# A minibinder on the helical face of a receiver domain

A lysine stands at the edge of this site, offering a binder both a positive charge and a long aliphatic stem. Beside it lies a hydrophobic patch of leucine and isoleucine, with an aspartate and an asparagine beyond. The target is a response regulator receiver domain-containing protein from Paucidesulfovibrio, and the sequence may cover just one domain of it.

Target sequence: MSSGNAEQTRRILLAEDSADNVLIIQLYLKNHPYVIDVAENGRDAVQMFGERAYDLVLMDIQMPGMDGYEATERIRELEQKKGNESVPIIAVTAHASEEIRRRVLDCGGDAYITKPVPKARLVEAIQTALESRQEAGQETNSSS

The starting minibinder, 64 residues long: MSREAVFEEIRAVLREEFPGSSDASIDALAETVRNIFYDDHPNPPSTEAALAHLLREVREIHAQ

Predicted structure:
Amino acid sequence: MSSGNAEQTRRILLAEDSADNVLIIQLYLKNHPYVIDVAENGRDAVQMFGERAYDLVLMDIQMPGMDGYEATERIRELEQKKGNESVPIIAVTAHASEEIRRRVLDCGGDAYITKPVPKARLVEAIQTALESRQEAGQETNSSS
Amino acid sequence: MSREAVFEEIRAVLREEFPGSSDASIDALAETVRNIFYDDHPNPPSTEAALAHLLREVREIHAQ
């Protein structure tokens, strides 16, 4: 009986200053093979991203101090400097508007979810982003 | 076990885990966690056992 179908654990950086929202998100994701590191502000999110490899970032746009738009831009700058592939960044925002969508895309974000975060939207957005990244990384997979 | 009883058990645990939070904040969080509970356990063999498992997870998550 082989153990060859182990799910790959994915590491997610959650930038969120509300302990309530952190608990909710962790409960939503508890049955998925994710390890969640929490940054309580944008500055810590950028620092943590520079110190460890992540598969995806959940970025609360409305954090005190360095806002999530600036943090997202700085994460993209770190990726460029290191020559790394872009990590999916999903913005979490209090308000949905075309202006916010444009700002998220302009700062380098890939998607957004409106608070209060629906479980189904969160799970789907994460899975879609991770699957798209995995497919890109597997383009060199060849049978011989 | 009633939906109100589930809420009160969740609320009690959240008060212990978030002692600095306001009553309004705890109530809102407890309602959300109750919704998560019923979404994850639509027909549990034992509501009490499923809830005990969830509340253990809440404590473990917060301890991290």

Every structure and outcome here reflects a computational prediction of the interface, not a laboratory measurement.

Initially, the binder's second helix lays Leu29, Thr32, Val33 and Ile36 along target Asp20, Ile24, Leu27 and Tyr28. Its third helix brings Val58 and Ile61 against target Leu23 and Leu27, while binder Asp40 and Glu57 pair with the lysine, target Lys30. Each trial makes substitutions in the baseline, meaning the best binder so far.

## The hydrophobic patch and its charged rim

Trial 1 puts arginine in place of Thr32, which rests on target Ile24, and phenylalanine in place of Leu54, which grazes target Leu27 and Lys30. In the prediction, the pair appears highly detrimental to binding. No reliable pose emerges, so there are no contacts to explain the loss, and the starting design remains the baseline.

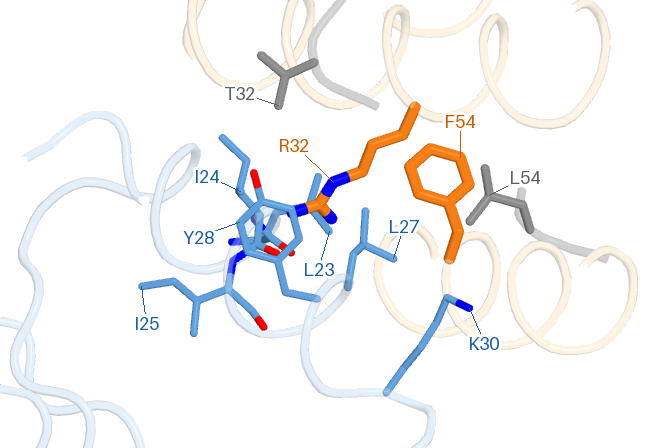
Arg32 and Phe54 overlaid on the baseline pose near target Ile24, Leu27 and Lys30, with old side chains gray, new ones orange and target residues blue. Dashes in these pictures mark polar contacts in a single prediction; the discussion ignores those that don't recur across predictions.

Trial 2 has lysine in place of Phe18, serine in place of Asp40 and asparagine in place of Glu57. The phenylalanine covers target Ala19 and Leu23, both acids pair with target Lys30, and Asp40 also reaches target Lys119. What these substitutions produce is much weaker predicted binding. The binder has no settled position, plausibly because it gives up hydrophobic cover and charge pairing together.

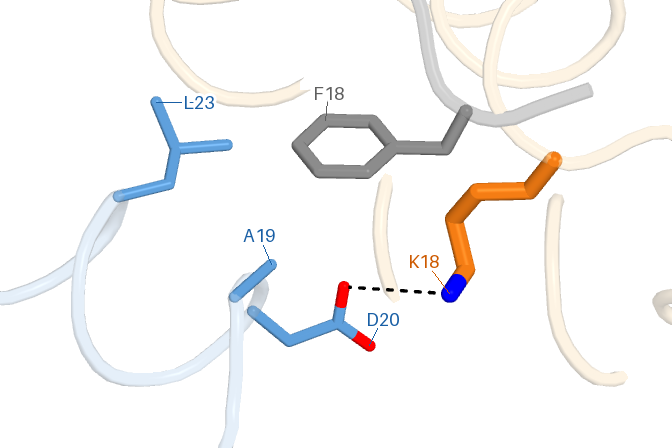
Lysine in place of Phe18, beside target Ala19, Asp20 and Leu23.

Trial 3 combines glutamate in place of Ser25, which skims target Asp20, with phenylalanine in place of Leu54, near target Leu27 and Lys30. The binder bearing them is predicted to fall far short of the baseline. Its placement is uncertain, so repulsion between the new glutamate and target Asp20 is only a guess.

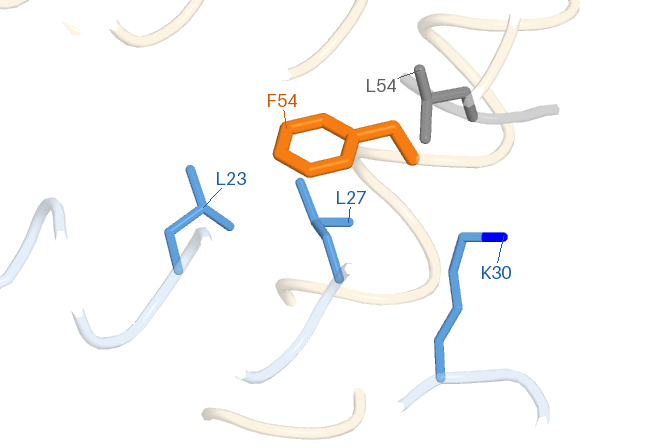
Phenylalanine in place of Leu54, overlaid on the baseline pose by target Leu23, Leu27 and Lys30.

Trial 4 puts tyrosine in place of Leu14, at the fringe of target Leu23, and histidine in place of Val33, which sits against target Leu27. As modelled, this appears very damaging to binding. No dependable complex forms, and I suspect that polar rings fit poorly among these aliphatic side chains.

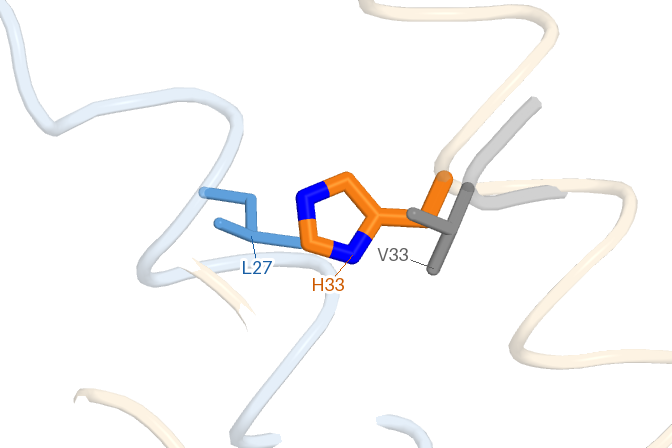
Histidine in place of Val33, overlaid on the baseline pose by target Leu27.

Trial 5 brings tyrosine in place of Thr32, over target Ile24, and serine in place of Glu57, which both lies against target Lys30 and pairs with its charge. The computed result is much weaker binding. The pose is unresolved, and either the bulky ring or the missing salt bridge could be responsible.

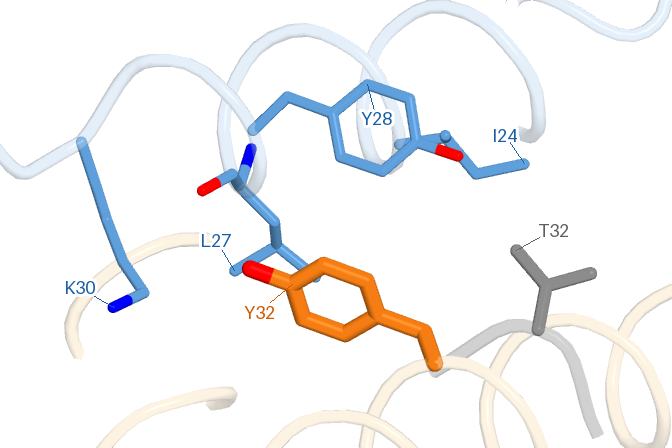
Tyrosine in place of Thr32, overlaid on the baseline pose near target Ile24, Leu27 and Tyr28.

Trial 6 puts phenylalanine in place of Leu14, alanine in place of Leu29 and aspartate in place of Glu57. On the target, the old residues respectively brush Leu23, cover Asp20 and Ile24, and pair with Lys30. This binder is expected to underperform the baseline badly. It docks differently: Phe14 meets target Leu23, Ile24 and Leu27, and Ala29 keeps the leucine's partners. Asp57 trades target Lys30 for a salt bridge to target Lys119 and a backbone hydrogen bond with target Asn31. These contacts look reasonable and do not explain the drop.

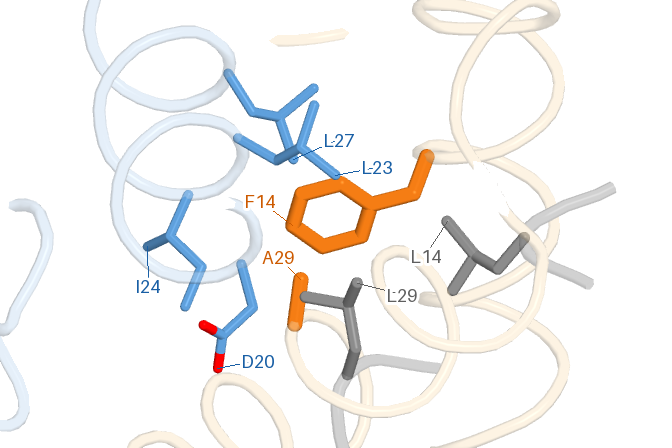
Alanine in place of Leu29 and phenylalanine in place of Leu14, with target Asp20, Leu23, Ile24 and Leu27.

Trial 7 has arginine in place of Leu14, glutamine in place of Glu57 and methionine in place of Val58. The leucine just reaches target Leu23, the glutamate pairs with target Lys30, and the valine contacts target Leu23 and Leu27. The set appears strongly detrimental to predicted binding. No convincing pose results, perhaps because a charge arrives beside the hydrophobic patch while another leaves the lysine.

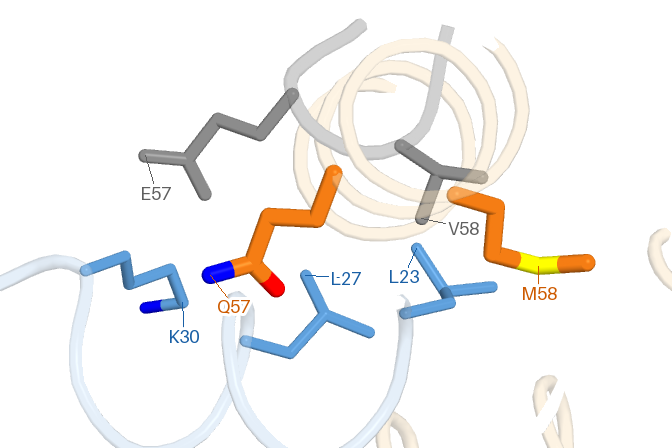
Glutamine in place of Glu57 and methionine in place of Val58, overlaid on the baseline pose by target Leu23, Leu27 and Lys30.

Trial 8 puts phenylalanine in place of both Leu14 and Ile36, and arginine in place of Thr32. Leu14 grazes target Leu23, Thr32 meets target Ile24, and Ile36 lies on target Leu27 and Tyr28. What this produces in the model is far weaker binding. The binder cannot be placed reliably, and since every substitution adds bulk, crowding is a possible cause.

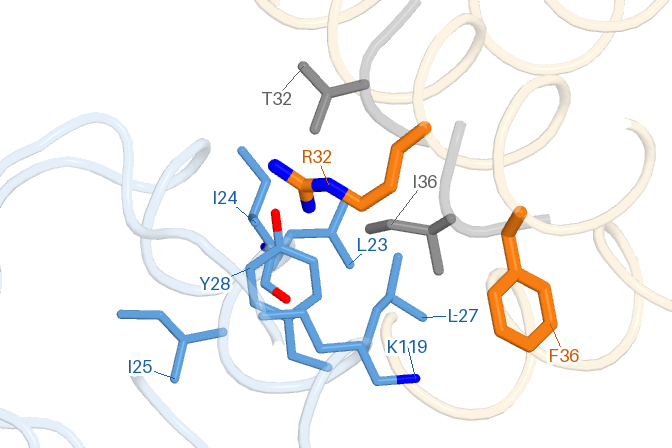
Arginine in place of Thr32 and phenylalanine in place of Ile36, overlaid on the baseline pose near target Ile24, Leu27 and Tyr28.

Trial 9 has valine in place of Asp40, the partner of target Lys30 and Lys119, and alanine in place of Leu54, which hardly reaches target Leu27 and Lys30. The binder bearing these is predicted to trail the baseline by a wide margin. It finds no clear pose. Valine cannot form salt bridges, and alanine may also loosen the binder's own packing.

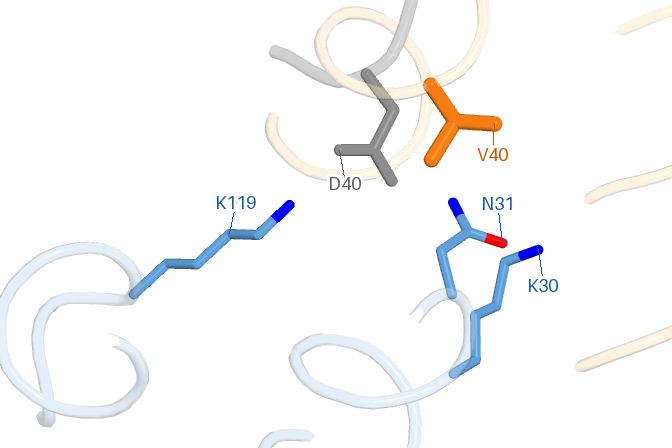
Valine in place of Asp40, with target Lys30, Asn31 and Lys119.

## The second helix over target Ile24

Trial 10 puts valine in place of Ile26, arginine in place of Thr32 and tyrosine in place of His41. Only the threonine has a steady contact, with target Ile24. The combination appears beneficial to predicted binding and becomes the baseline.

Arg32 stays against target Ile24 and adds a hydrogen bond to target Asn21. Binder Ile36 now reaches target Ile24 too, Tyr41 brushes target Lys30, and Val26 makes no lasting contact. Arginine's aliphatic stem and polar tip seem well matched to the border of the patch. It is also present in the losing trials 1 and 8, however, so its companions evidently matter and it cannot take sole credit.

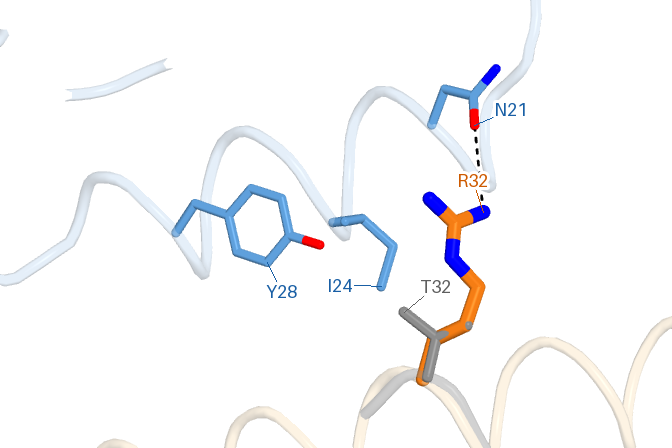
Arginine in place of Thr32, with target Asn21, Ile24 and Tyr28.

Trial 11 puts methionine in place of both Leu29, which covers target Asp20 and Ile24, and Arg32, which engages target Asn21 and Ile24. What the pair produces is weaker predicted binding, and it is not kept. Met29 retains only target Asp20, and Met32 only target Ile24. The missing hydrogen bond and the thinner packing may both contribute.

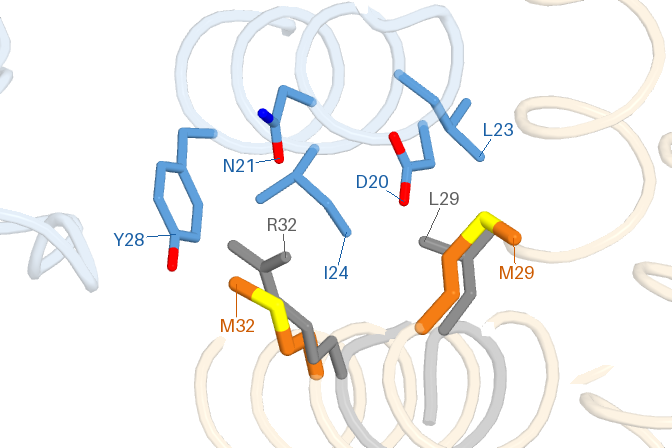
Methionine in place of Leu29 and Arg32, near target Asp20, Asn21 and Ile24.

## The third helix beside target Lys30

Trial 12 has leucine in place of Glu57, the partner of target Lys30, and glutamate in place of Ile61, which lies across target Leu23, Gln26 and Leu27. This binder is computed to do far worse than the baseline. No trustworthy pose remains, probably because the chemistry is reversed, with hydrocarbon offered to the lysine's charge and an acid to the leucines.

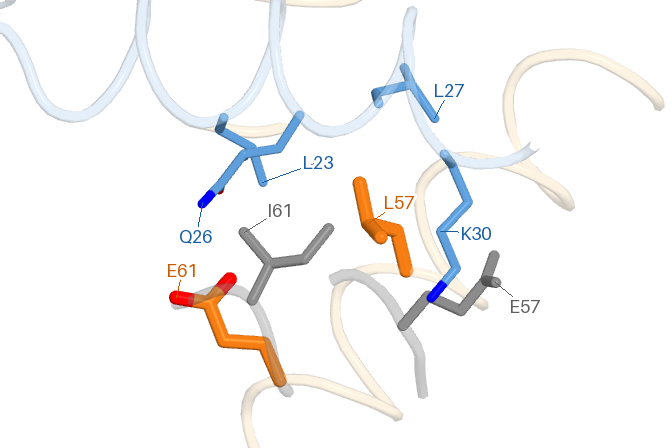
Glutamate in place of Ile61 and leucine in place of Glu57, with target Leu23, Gln26, Leu27 and Lys30.

Trial 13 puts glutamate in place of Asn35, which has no persistent target contact, and phenylalanine in place of Leu54, on the margin of target Leu27 and Lys30. The pair appears beneficial to modelled binding, and both substitutions join the baseline.

Phe54 presses against target Lys30, presumably along its stem. Binder Ile61 also gains that lysine while letting go of target Leu23 and Leu27, and Glu35 has no steady partner on the target. Arg32 and Phe54, the losing pair of trial 1, now succeed alongside Val26, Glu35 and Tyr41. The contacts do not reveal why that background matters.

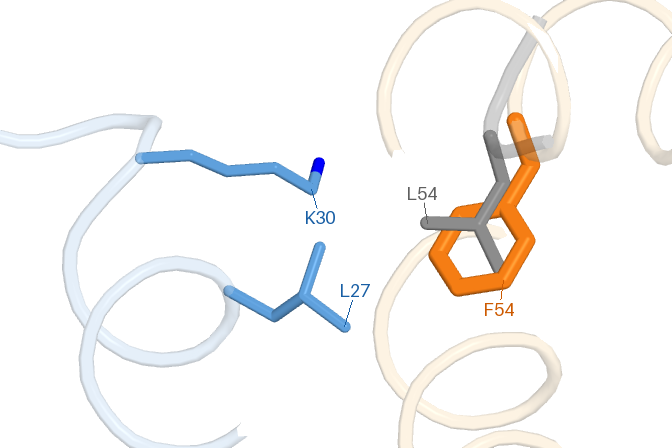
Phenylalanine in place of Leu54, with target Leu27 and Lys30.

## The middle of the patch

Trial 14 puts tyrosine in place of Arg32, Ile36 and Glu57. Between them, the first two engage target Asn21, Ile24, Leu27 and Tyr28, while the glutamate pairs with target Lys30. What the tyrosines produce is much weaker computed binding. The pose becomes indeterminate. The rings may be too large for this close interface, and a salt bridge is removed as well.

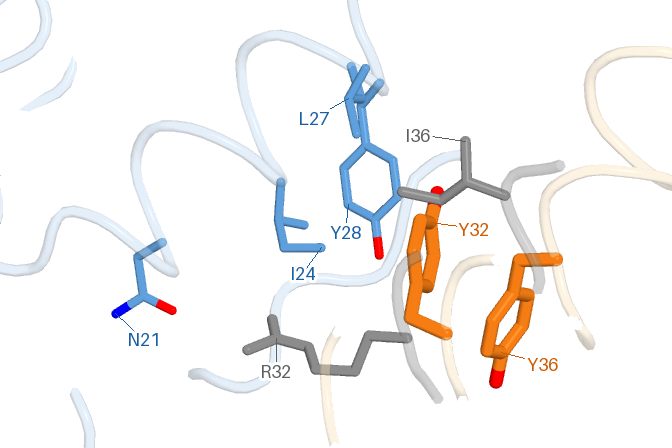
Tyrosine in place of Ile36 and Arg32, overlaid on the baseline pose by target Asn21, Ile24, Leu27 and Tyr28.

Trial 15 has valine in place of Leu14, lysine in place of Arg32 and phenylalanine in place of Val33. On the target, the old residues respectively skim Leu23, engage Asn21 and Ile24, and rest on Leu27. The binder bearing these is predicted to underperform the baseline severely. It lacks a credible pose. Crowding at binder position 33 would fit trial 4, though neither trial isolates it.

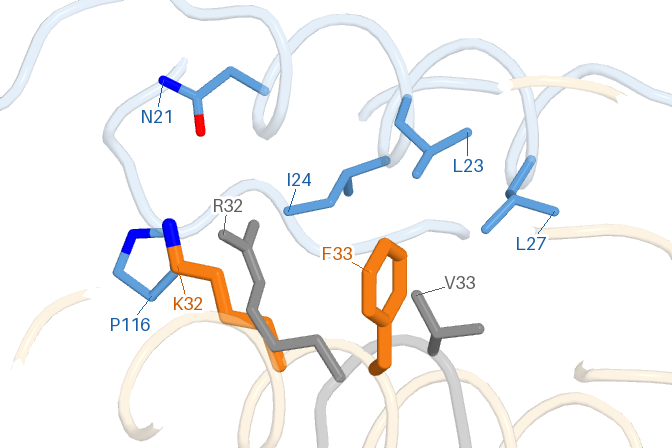
Phenylalanine in place of Val33 and lysine in place of Arg32, near target Asn21, Ile24 and Leu27.

## The two ends of the site

Trial 16 puts glutamine in place of Asp40, which bridges target Lys30 and Lys119, and tyrosine in place of His62, which just reaches target Leu23. The pair appears highly detrimental to predicted binding. Gln40 lies against target Lys30 and hydrogen bonds to it and to the backbone of target Leu27, while Tyr62 settles on target Leu23. Binder Ile61 returns from target Lys30 to the two leucines, and binder Ser25 loses a hydrogen bond that it makes to target Asp20 in the baseline. The new neutral contacts seem a poor exchange for the salt bridges.

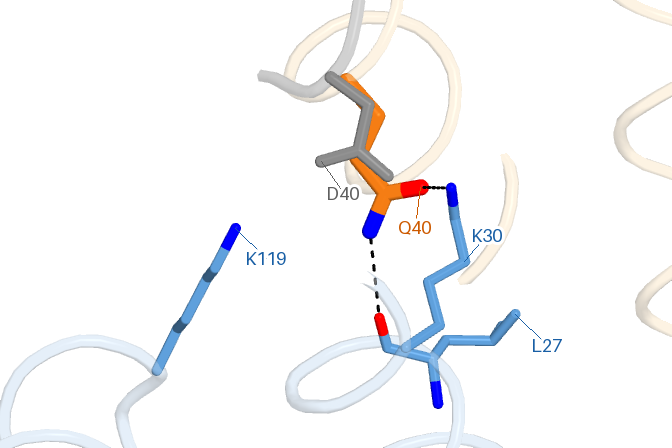
Glutamine in place of Asp40, with target Leu27, Lys30 and Lys119.

Trial 17 has tyrosine in place of Phe18, over target Ala19 and Leu23, and asparagine in place of Asp40, paired with target Lys30 and Lys119. What they produce is far weaker predicted binding. Tyr18 keeps the ring's contacts, but Asn40 only grazes target Leu27, Lys30, Asn31 and Lys119. Binder Ile61 regains target Leu27, and binder Ser25 again loses its hydrogen bond. Asparagine is nearly the shape of aspartate, so the lost charge is my main suspect, although the tyrosine's hydroxyl cannot be excluded.

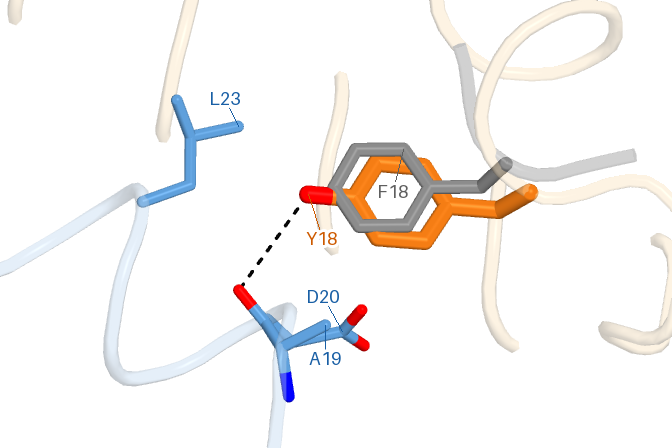
Tyrosine in place of Phe18, with target Ala19, Asp20 and Leu23.

## The whole interface

The best design is the one from trial 13, carrying Val26, Arg32, Glu35, Tyr41 and Phe54. It is predicted to bind far better than the starting design, and its interface is modelled with confidence.

Final sequence: MSREAVFEEIRAVLREEFPGSSDASVDALAERVREIFYDDYPNPPSTEAALAHFLREVREIHAQ

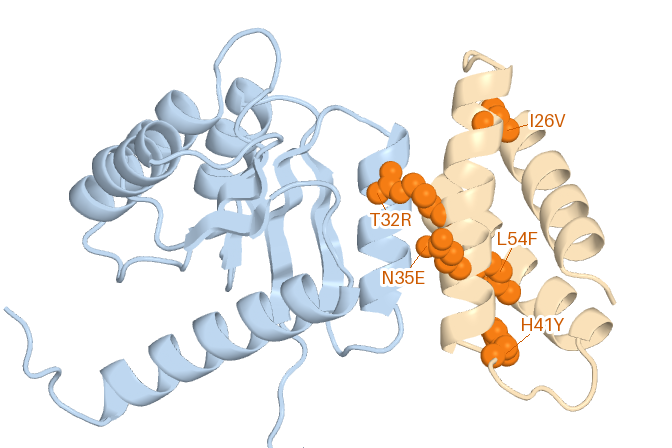
The final complex, with the target pale blue, the binder pale orange and the side chains that differ from the start as orange spheres.

The predictions favor a binder that covers the target's Leu23, Ile24 and Leu27 with medium-sized aliphatic side chains, here Leu29, Val33, Ile36 and Val58, flanked by the ring of Phe18. At the polar end, the favored design hydrogen bonds from Ser25 to target Asp20 and from Arg32 to target Asn21. At the other end, it surrounds target Lys30 with the acids Asp40 and Glu57 and the hydrophobic Phe54 and Ile61, with Asp40 also serving target Lys119.

The predictions disfavor every variant that replaces Asp40 or Glu57, puts a ring at binder position 33 or 36, or changes Leu14, though each of those substitutions comes with others. They favor keeping the acids and the compact hydrophobic center while adding contacts at the edges, and even there, arginine at 32 and phenylalanine at 54 fare well only in some combinations.